Tuning an antibody Fv against DNA damage-inducible protein I

The starting design was an antibody Fv set against an acidic, helical stretch of DNA damage-inducible protein I from Enterobacterales. All structures and binding outcomes here were computed, and none came from an assay.

Target sequence: MRVEVTIDKTKPPPSGAIEALTIELSKRVNRQFPDAVIQVRYASANGLSVLRGRKTDRDLIEEIRQETWESADEWFSTE

Starting design: VH: QVQLVQSGAEVKKPGSSVKVSCKASGGSFDYLNIHWVRQAPGQGLEWIGRILLIIDQTNYNQKFKGRATITADKSTSTAYMELSSLRSEDTAVYYCARMSIRGKSSSDYWGQGTLVTVSS VL: QIQLTQSPSSLSASVGDRVTITCSASSSVRHMYWYQQKPGKAPKAWIYYTDKLESGVPSRFSGSGSGTDYTLTISSLQPEDFATYYCQQLYDLPYTFGGGTKVEIK

Predicted structure:
Amino acid sequence: MRVEVTIDKTKPPPSGAIEALTIELSKRVNRQFPDAVIQVRYASANGLSVLRGRKTDRDLIEEIRQETWESADEWFSTE
Amino acid sequence: QVQLVQSGAEVKKPGSSVKVSCKASGGSFDYLNIHWVRQAPGQGLEWIGRILLIIDQTNYNQKFKGRATITADKSTSTAYMELSSLRSEDTAVYYCARMSIRGKSSSDYWGQGTLVTVSS
Amino acid sequence: QIQLTQSPSSLSASVGDRVTITCSASSSVRHMYWYQQKPGKAPKAWIYYTDKLESGVPSRFSGSGSGTDYTLTISSLQPEDFATYYCQQLYDLPYTFGGGTKVEIK
């Protein structure tokens, strides 16, 4: 299973956020899908693509993605 | 702990606009989710919209299509909700809140509320 | 839009009673969130993630459910528990609340 998350390049998050998101999203997704590979990149829009997964898997990963962003004050910090 | 302090009560005429502020302290404002919820007198809670500050993303309840605008100023740690074309039905207490969604011990934080009265 | 239906809309109960409030969603949600609100005050987060109590919430409160059907239960009602309780889903936009359940002294 391969999960690709895109970030709108016209509204970039803070420095280091893409790497931190990749780490945190991988932890959360791998609890349900241990073999999933997560990639985060810039694109023209925010989005989610899941290769080699069921429809119900995509729906669950979308929920995890939304929850991960909405809890950013709990997992993301800059020093 | 994060604290949310809102602007004071306002009395508005129909057709005008109101902009309610929500100042955050005691935490990392730039990474908060800020939701706006209203409650008309004697009624239940109604979700207006939210902003995810880390990616500057907003989402709105379509009931408020074109009338609600949620913004933020990171330099003052303040979120805003502006509601335009006010009607008497918009009379309510308006709350800002940081909402907990998953898996952490962090609590929700609610502002004290801002009464907006729309009367002619 | 996911509609949440709370039942009952109000109830009268005595101190010591067992009280159960239900919240039914128009389509499946993964979890339910509950708020307690007293008159003139902002809502307080009470139960998150279906069955987890917020800090300071007495153990006489519990939550349960899955899919479309969720409950908040008070095992032995106390005087400070008289309030309005709201359920909320945070699964799908727009986020929505139940209509509330007012718990009153009998």
């Amino acid at each position: 299973m391969r999960v690709e998350v895109t970030i709108d390049k016209t509204k970039p998050p803070p420095s280091g956020a893409i790497e931190a998101l990749t780490i945190e999203l991988s932890k959360r997704v791998n609890r349900q899908f241990p073999d999933a590979v997560i990639q985060v990149r810039y694109a023209s829009a925010n989005g989610l693509s899941v290769l080699r997964g069921r429809k119900t898997d995509r729906d669950l990963i979308e929920e995890i993605r939304q929850e991960t962003w909405e809890s950013a004050d709990e997992w993301f910090s800059t020093e | 702990q994060v604290q949310l302090v809102q602007s004071g009560a306002e009395v508005k005429k129909p057709g005008s606009s109101v902009k309610v502020s929500c100042k955050a302290s005691g935490g990392s404002f730039d990474y908060l989710n800020i939701h706006w919820v209203r409650q008309a007198p004697g009624q239940g809670l109604e979700w207006i919209g939210r902003i995810l500050l880390i990616i500057d993303q907003t989402n709105y309840n379509q009931k408020f299509k074109g009338r609600a605008t949620i913004t933020a100023d990171k330099s003052t740690s303040t979120a805003y909700m502006e509601l335009s074309s006010l009607r008497s039905e918009d009379t309510a207490v308006y709350y800002c809140a940081r909402m907990s969604i998953r898996g952490k011990s962090s609590s929700d934080y609610w502002g004290q509320g801002t009464l907006v009265t729309v009367s002619s | 839009q996911i509609q949440l239906t709370q039942s009952p809309s109000s109830l009268s109960a005595s101190v010591g009673d067992r009280v159960t409030i239900t919240c039914s969603a128009s389509s499946s949600v993964r979890h339910m969130y509950w708020y307690q609100q007293k008159p003139g005050k902002a809502p307080k987060a009470w139960i998150y993630y279906t069955d987890k109590l917020e800090s300071g919430v007495p153990s006489r409160f519990s939550g349960s459910g899955s899919g479309t059907d969720y409950t908040l239960t008070i095992s032995s009602l106390q005087p400070e528990d008289f309030a309005t309780y709201y359920c909320q889903q945070l699964y799908d936009l727009p986020y929505t609340f139940g209509g509330g359940t007012k718990v009153e002294i009998k």

Residues are numbered sequentially along each chain, not by an antibody convention. Heavy-chain N33, R50, L52 and I101 surrounded target E70. Salt bridges joined heavy-chain R50 to that glutamate, heavy-chain R98 to target D73 and E74, heavy-chain R102 to target E67, and light-chain R30 to target E63. Heavy-chain I54 lay on a hydrophobic patch formed by target P14, W69, A72 and F76. Each variant was built on the best design so far, called the template.

Variant 1. Heavy-chain S100→M and K104→R changed CDR-H3 residues that only grazed target E74. The model said the interface held, and the template was unchanged. R104 formed a salt bridge with E74, while M100 found no stable partner. Heavy-chain R102 lost its packing on target E67 and approached target R28, a like charge, perhaps cancelling the gain.

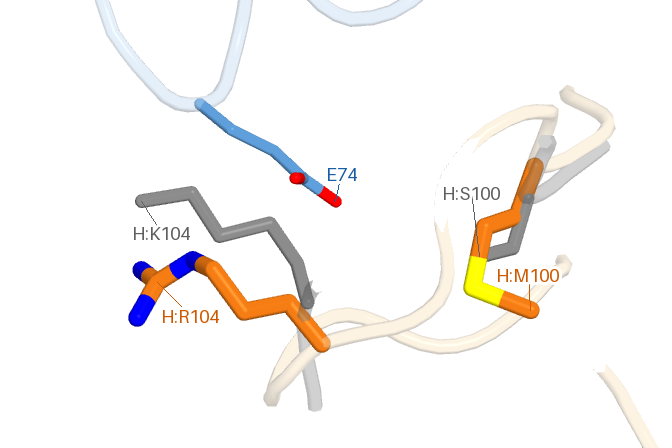
Heavy-chain S100→M and K104→R near target E74, with old side chains gray, new ones orange and target residues blue. Each close-up shows one of several predicted models, with close polar atoms joined by dashes; only those that persist from model to model count as bonds in the text.

Variant 2. Heavy-chain Y31→F changed a ring resting on target A72, D73 and F76, and heavy-chain S106→W replaced a serine against target E74. The variant was predicted to bind worse. F31 kept the backbone hydrogen bond to D73 and packed broadly, but W106 lost E74, and heavy-chain R102 neared target R31. The bulky tryptophan may have displaced CDR-H3.

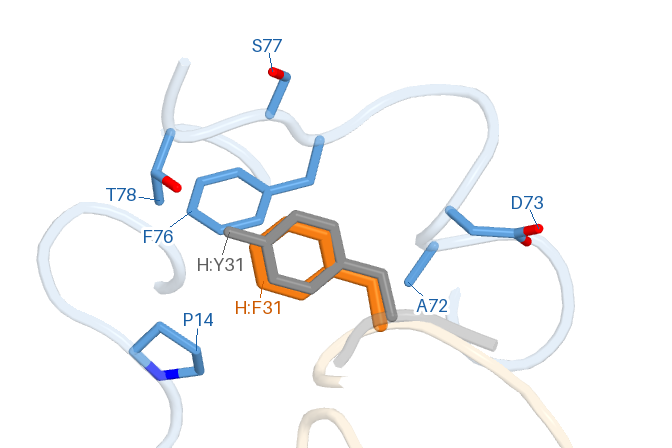
Heavy-chain Y31→F among target P14, D73, F76 and T78.

Variant 3. Heavy-chain S28→T altered a residue without lasting target contact, and light-chain Y91→Q one that brushed target E63 and Q66. Binding was expected to increase, and both mutations entered the template. Q91 packed against E63, T28 stayed unengaged, and heavy-chain H35 gained a hydrogen bond to target E70. The slimmer glutamine may have allowed closer seating, though neither mutation was tested alone.

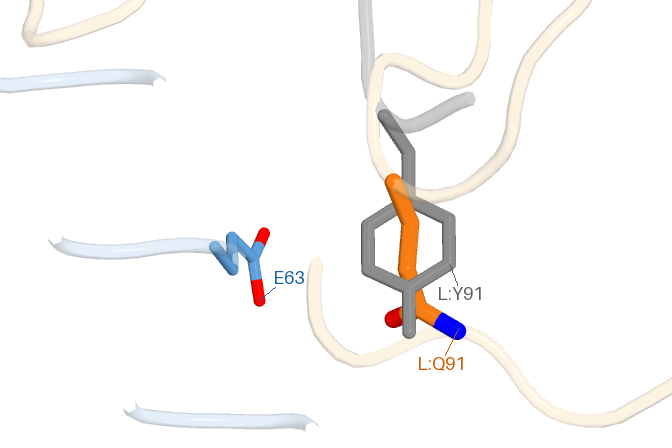
Light-chain Y91→Q beside target E63.

Variant 4. Heavy-chain N33→H replaced an asparagine hydrogen-bonded to the backbone and side chain of target E70, and heavy-chain Q57→S a glutamine bonded to target N46. The model left this Fv less able to bind. H33 merely rested on E70, S57 hardly reached N46, and heavy-chain H35 and L52 also released E70. The lost hydrogen bonds probably mattered.

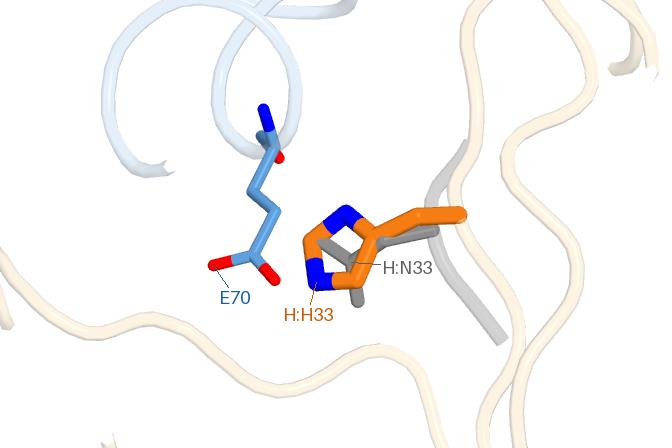
Heavy-chain N33→H beside target E70.

Variant 5. Heavy-chain D56→E lengthened a residue lying against target K11, and light-chain Y49→R replaced a tyrosine hydrogen-bonded to target E67. The modelled interface was about as strong, so neither was kept. R49 formed a salt bridge with E67, while E56 only skimmed K11. The changes may have offset each other, or E67, already paired with heavy-chain R102, had little more to give.

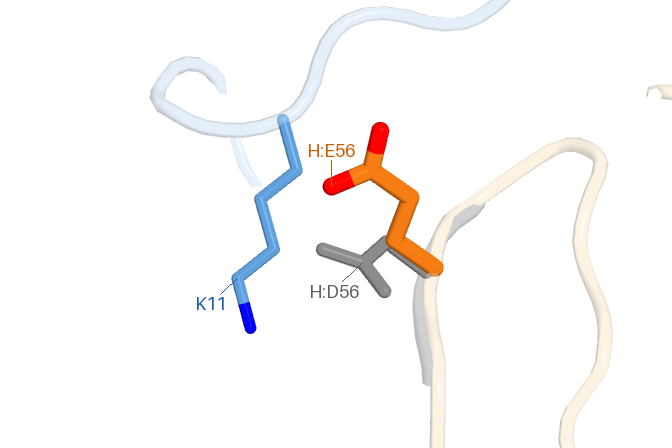
Heavy-chain D56→E beside target K11.

Variant 6. Heavy-chain R50→N removed an arginine bonded to target Q66 and E70, and light-chain R30→V one that lay on target L60 and paired with E63. The variant was predicted to bind far worse. N50 made no lasting contact, V30 scarcely met E63, and heavy-chain Y31, N33 and H35 lost hydrogen bonds. Leaving the glutamates without these countercharges probably loosened the wider interface.

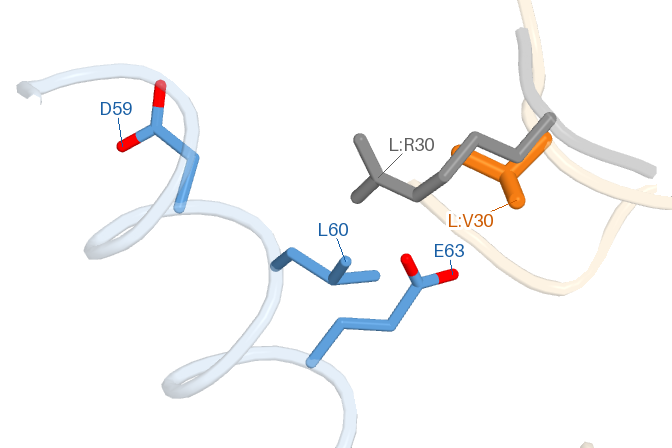
Light-chain R30→V near target D59, L60 and E63.

Variant 7. Heavy-chain I55→V trimmed a residue on target W69, and light-chain R30→Y replaced the arginine paired with target E63. Binding was expected to fall sharply. V55 still touched W69 and Y30 leaned on E63, but the salt bridge was gone, as were the contacts of heavy-chain H35 with target E70 and heavy-chain D56 with target K11. Lost charge was a plausible cause, though the smaller valine may have contributed.

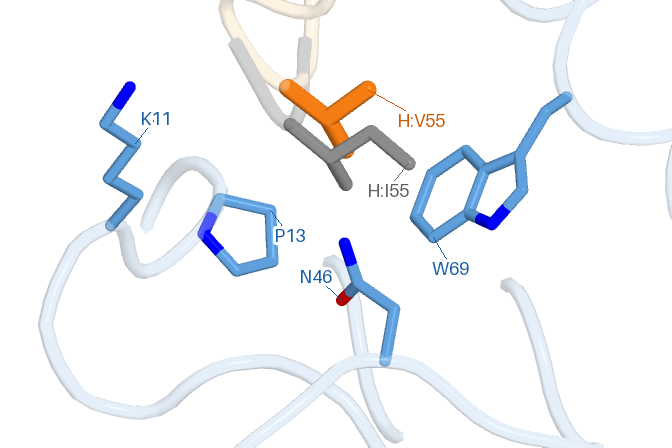
Heavy-chain I55→V near target K11, P13, N46 and W69.

Variant 8. Heavy-chain N33→V and light-chain R30→L replaced the polar partners of target E70 and E63, respectively. The Fv was predicted to be less able to bind. V33 and L30 still touched those glutamates, but hydrocarbon side chains offer neither hydrogen bonds nor charge, so contact alone apparently did not suffice.

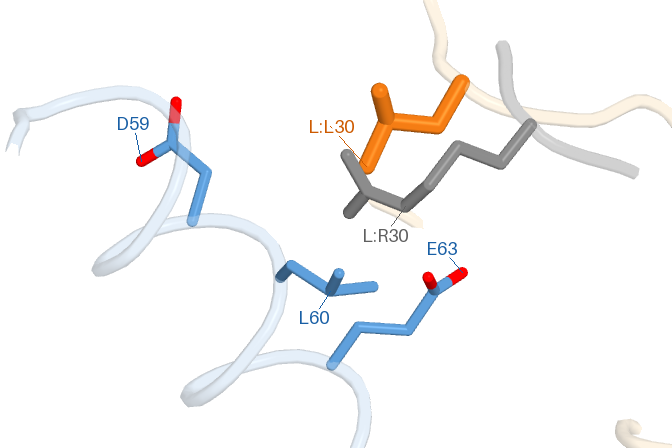
Light-chain R30→L near target D59, L60 and E63.

Variant 9. Heavy-chain Q57→E put a charge on the hydrogen-bond partner of target N46, and heavy-chain G103→S changed a loop residue with no settled contact. The model said the interface strengthened, and both joined the template. E57 kept the bond and S103 stayed free, while heavy-chain R102 no longer sat near target R28. A better hydrogen-bond acceptor or a stiffer loop with less repulsion could each explain the gain.

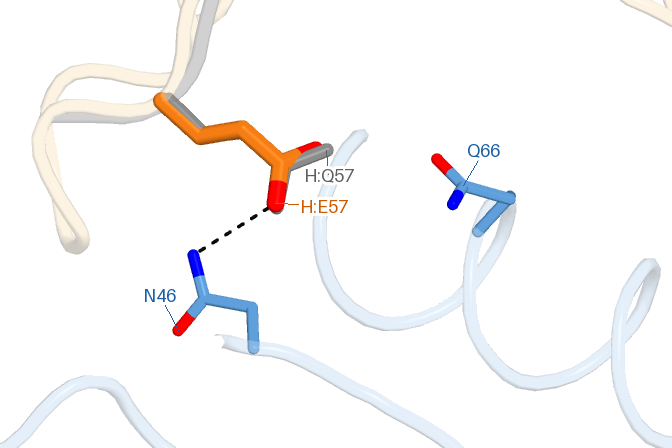
Heavy-chain Q57→E near target N46 and Q66.

Variant 10. Heavy-chain R98→H replaced the arginine bridging target D73 and E74, and heavy-chain I101→S the isoleucine covering target E67 and E70. Predicted binding was worse. H98 managed only a hydrogen bond to D73, and S101 disengaged. Heavy-chain N33, H35 and R50 lost contacts with E70, although light-chain Y95 bonded to it. Both lost charge and lost bulk probably counted.

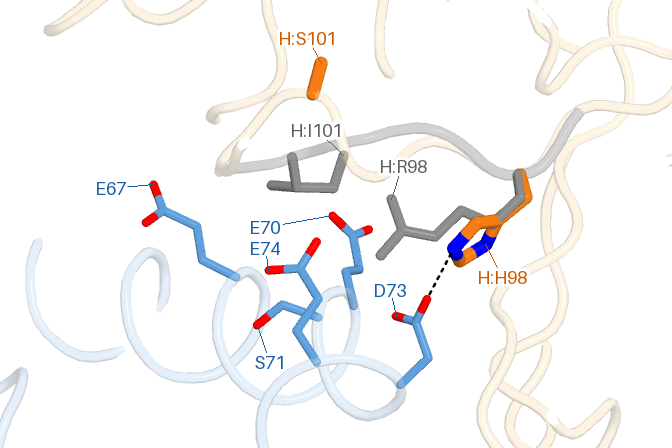
Heavy-chain R98→H and I101→S near target E67, E70, D73 and E74.

Variant 11. Heavy-chain R50→S and light-chain R30→M removed the arginines paired with target E70 and E63, respectively. Binding was expected to drop far below the template's. S50 had no stable contact, M30 retained only target L60, and heavy-chain H35 lost its bond to E70. Methionine seemingly imitated arginine's hydrocarbon stem but could not replace its charged tip.

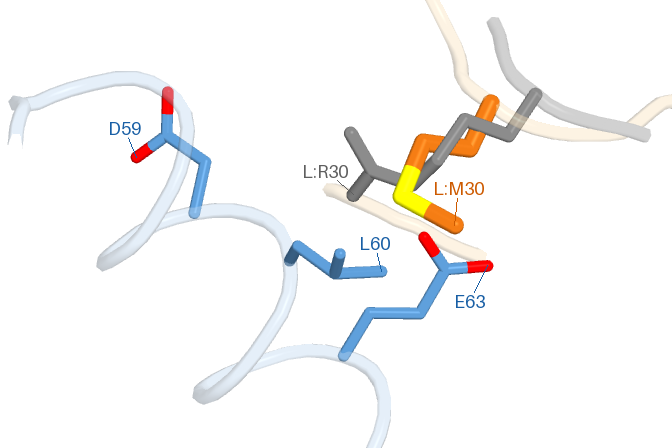
Light-chain R30→M near target D59, L60 and E63.

Variant 12. Heavy-chain L32→R changed a leucine against target D73, and heavy-chain E57→T shortened the partner of target N46. The model left the Fv much less able to bind. R32 only grazed D73, T57 lost N46, and heavy-chain R50 and L52 let go of target Q66 and W69, respectively. Threonine was probably too short, and the arginine poorly placed to pair with the nearby acid.

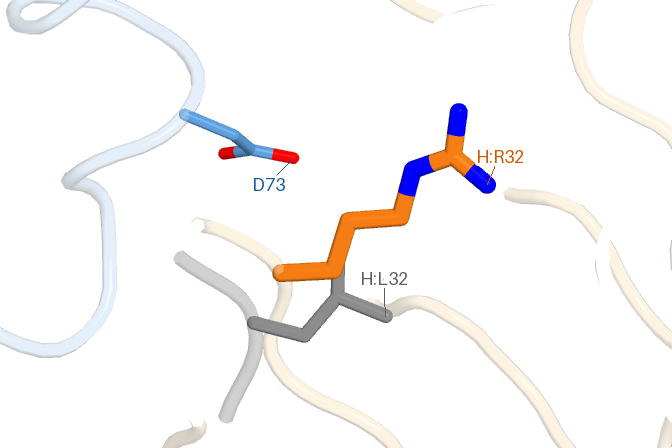
Heavy-chain L32→R beside target D73.

Variant 13. Heavy-chain Y31→H altered the ring on target D73, F76 and T78, and light-chain R30→Y the arginine on target L60 and E63. The model said the interface weakened. H31 kept the backbone hydrogen bond to D73 but lost T78, and Y30 made only glancing contacts. The missing salt bridge was again a likely contributor.

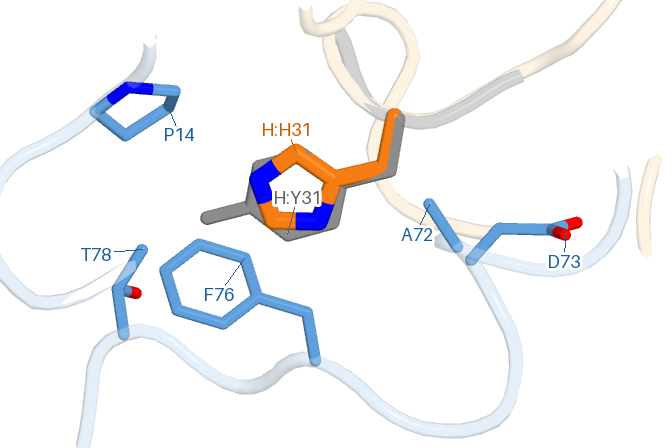
Heavy-chain Y31→H near target D73, F76 and T78.

Variant 14. Heavy-chain L52→N made a residue on target W69 and E70 polar, and light-chain R30→M took the charge from the partner of target E63. The variant was predicted to bind far worse. It could not be placed reliably on the target, so contacts could not explain the result. Losing hydrophobic packing and a salt bridge together was one possibility.

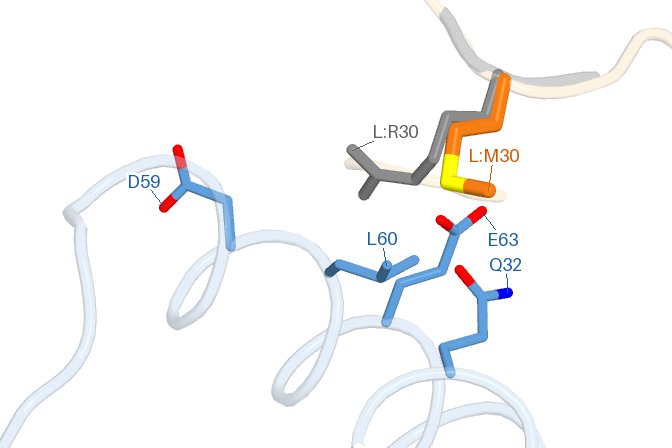
Light-chain R30→M, with the variant overlaid on the template's pose, near target Q32, D59, L60 and E63.

Variant 15. Heavy-chain D56→N neutralized the aspartate against target K11, and heavy-chain S100→N enlarged a residue skimming target E74. Binding was expected to decrease. N56 hardly met K11, while N100 remained marginal. Since glutamate at position 56 had been tolerated with similarly faint contact, attraction to the lysine may have mattered more than packing.

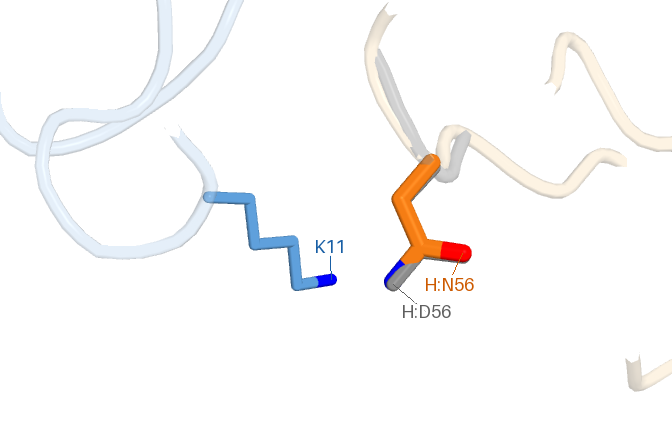
Heavy-chain D56→N beside target K11.

Variant 16. Heavy-chain E57→Q restored the original partner of target N46, and light-chain Y95→L replaced a tyrosine brushing target Q66 and E70. The Fv was computed to be less able to bind. Q57 only grazed N46 and Q66, L95 had no lasting contact, and heavy-chain L52 left target W69. This suggested that glutamate was useful at position 57, without isolating its effect.

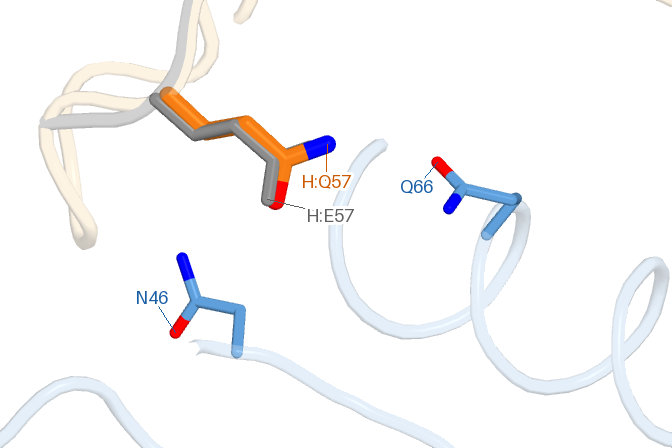
Heavy-chain E57→Q near target N46 and Q66.

Variant 17. Heavy-chain I54→Y enlarged the residue on target P14, W69, A72 and F76, and heavy-chain D56→Q neutralized the neighbor of target K11. The model said the interface weakened greatly. Yet Y54 added target A17 and W75, and Y54 and Q56 hydrogen-bonded to the target backbone at A17 and P12, respectively. Heavy-chain H35 lost its bond to target E70. A shifted fit or the lost charge may have outweighed the added contacts.

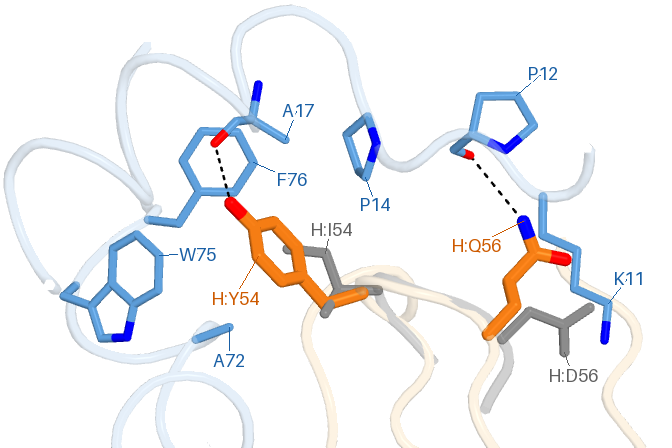
Heavy-chain I54→Y and D56→Q near target K11, P12, P14, A17, W75 and F76.

The best design was variant 9, carrying heavy-chain S28→T, Q57→E and G103→S with light-chain Y91→Q. It was predicted to bind far better than the start, and its interface was modelled with confidence.

Final design: VH: QVQLVQSGAEVKKPGSSVKVSCKASGGTFDYLNIHWVRQAPGQGLEWIGRILLIIDETNYNQKFKGRATITADKSTSTAYMELSSLRSEDTAVYYCARMSIRSKSSSDYWGQGTLVTVSS VL: QIQLTQSPSSLSASVGDRVTITCSASSSVRHMYWYQQKPGKAPKAWIYYTDKLESGVPSRFSGSGSGTDYTLTISSLQPEDFATYYCQQLQDLPYTFGGGTKVEIK

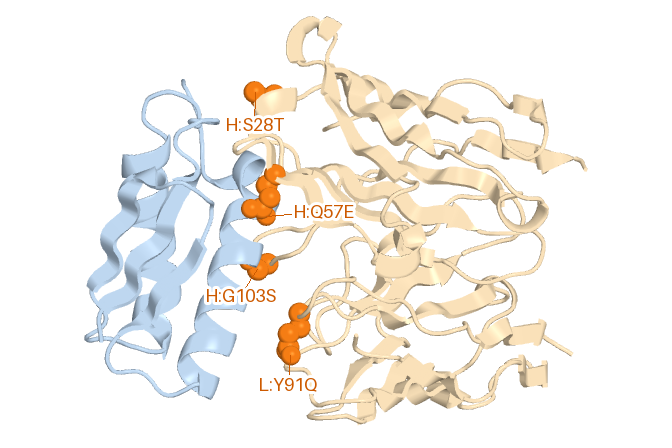
The final complex, with the target pale blue, the binder pale orange and side chains that differ from the start as orange spheres.

Because mutations came in pairs, preferences at single positions remained inferences. Above all, the predictions favored arginines matched to the target's acids: light-chain R30 for E63, heavy-chain R50 for E70, and heavy-chain R98 for D73 and E74. Heavy-chain R102 paired with target E67 but was never varied. Around target E70, they favored hydrogen-bond donors at heavy-chain N33 and H35, flanked by hydrophobic L52 and I101. Aliphatic heavy-chain I54 and I55 covered the target's W69 patch, while heavy-chain Y31 and L32 rested on target D73. At the edges, the predictions favored acids at heavy-chain 56 and 57, facing target K11 and N46, and glutamine at light-chain 91.

They argued against neutralizing the paired arginines, shortening side chains that reached the target, or adding large rings at heavy-chain 54 or 106. Variants with extra arginines brought no predicted gain, so what this acidic surface appeared to want was well-placed charge, with the network around its E70 left intact.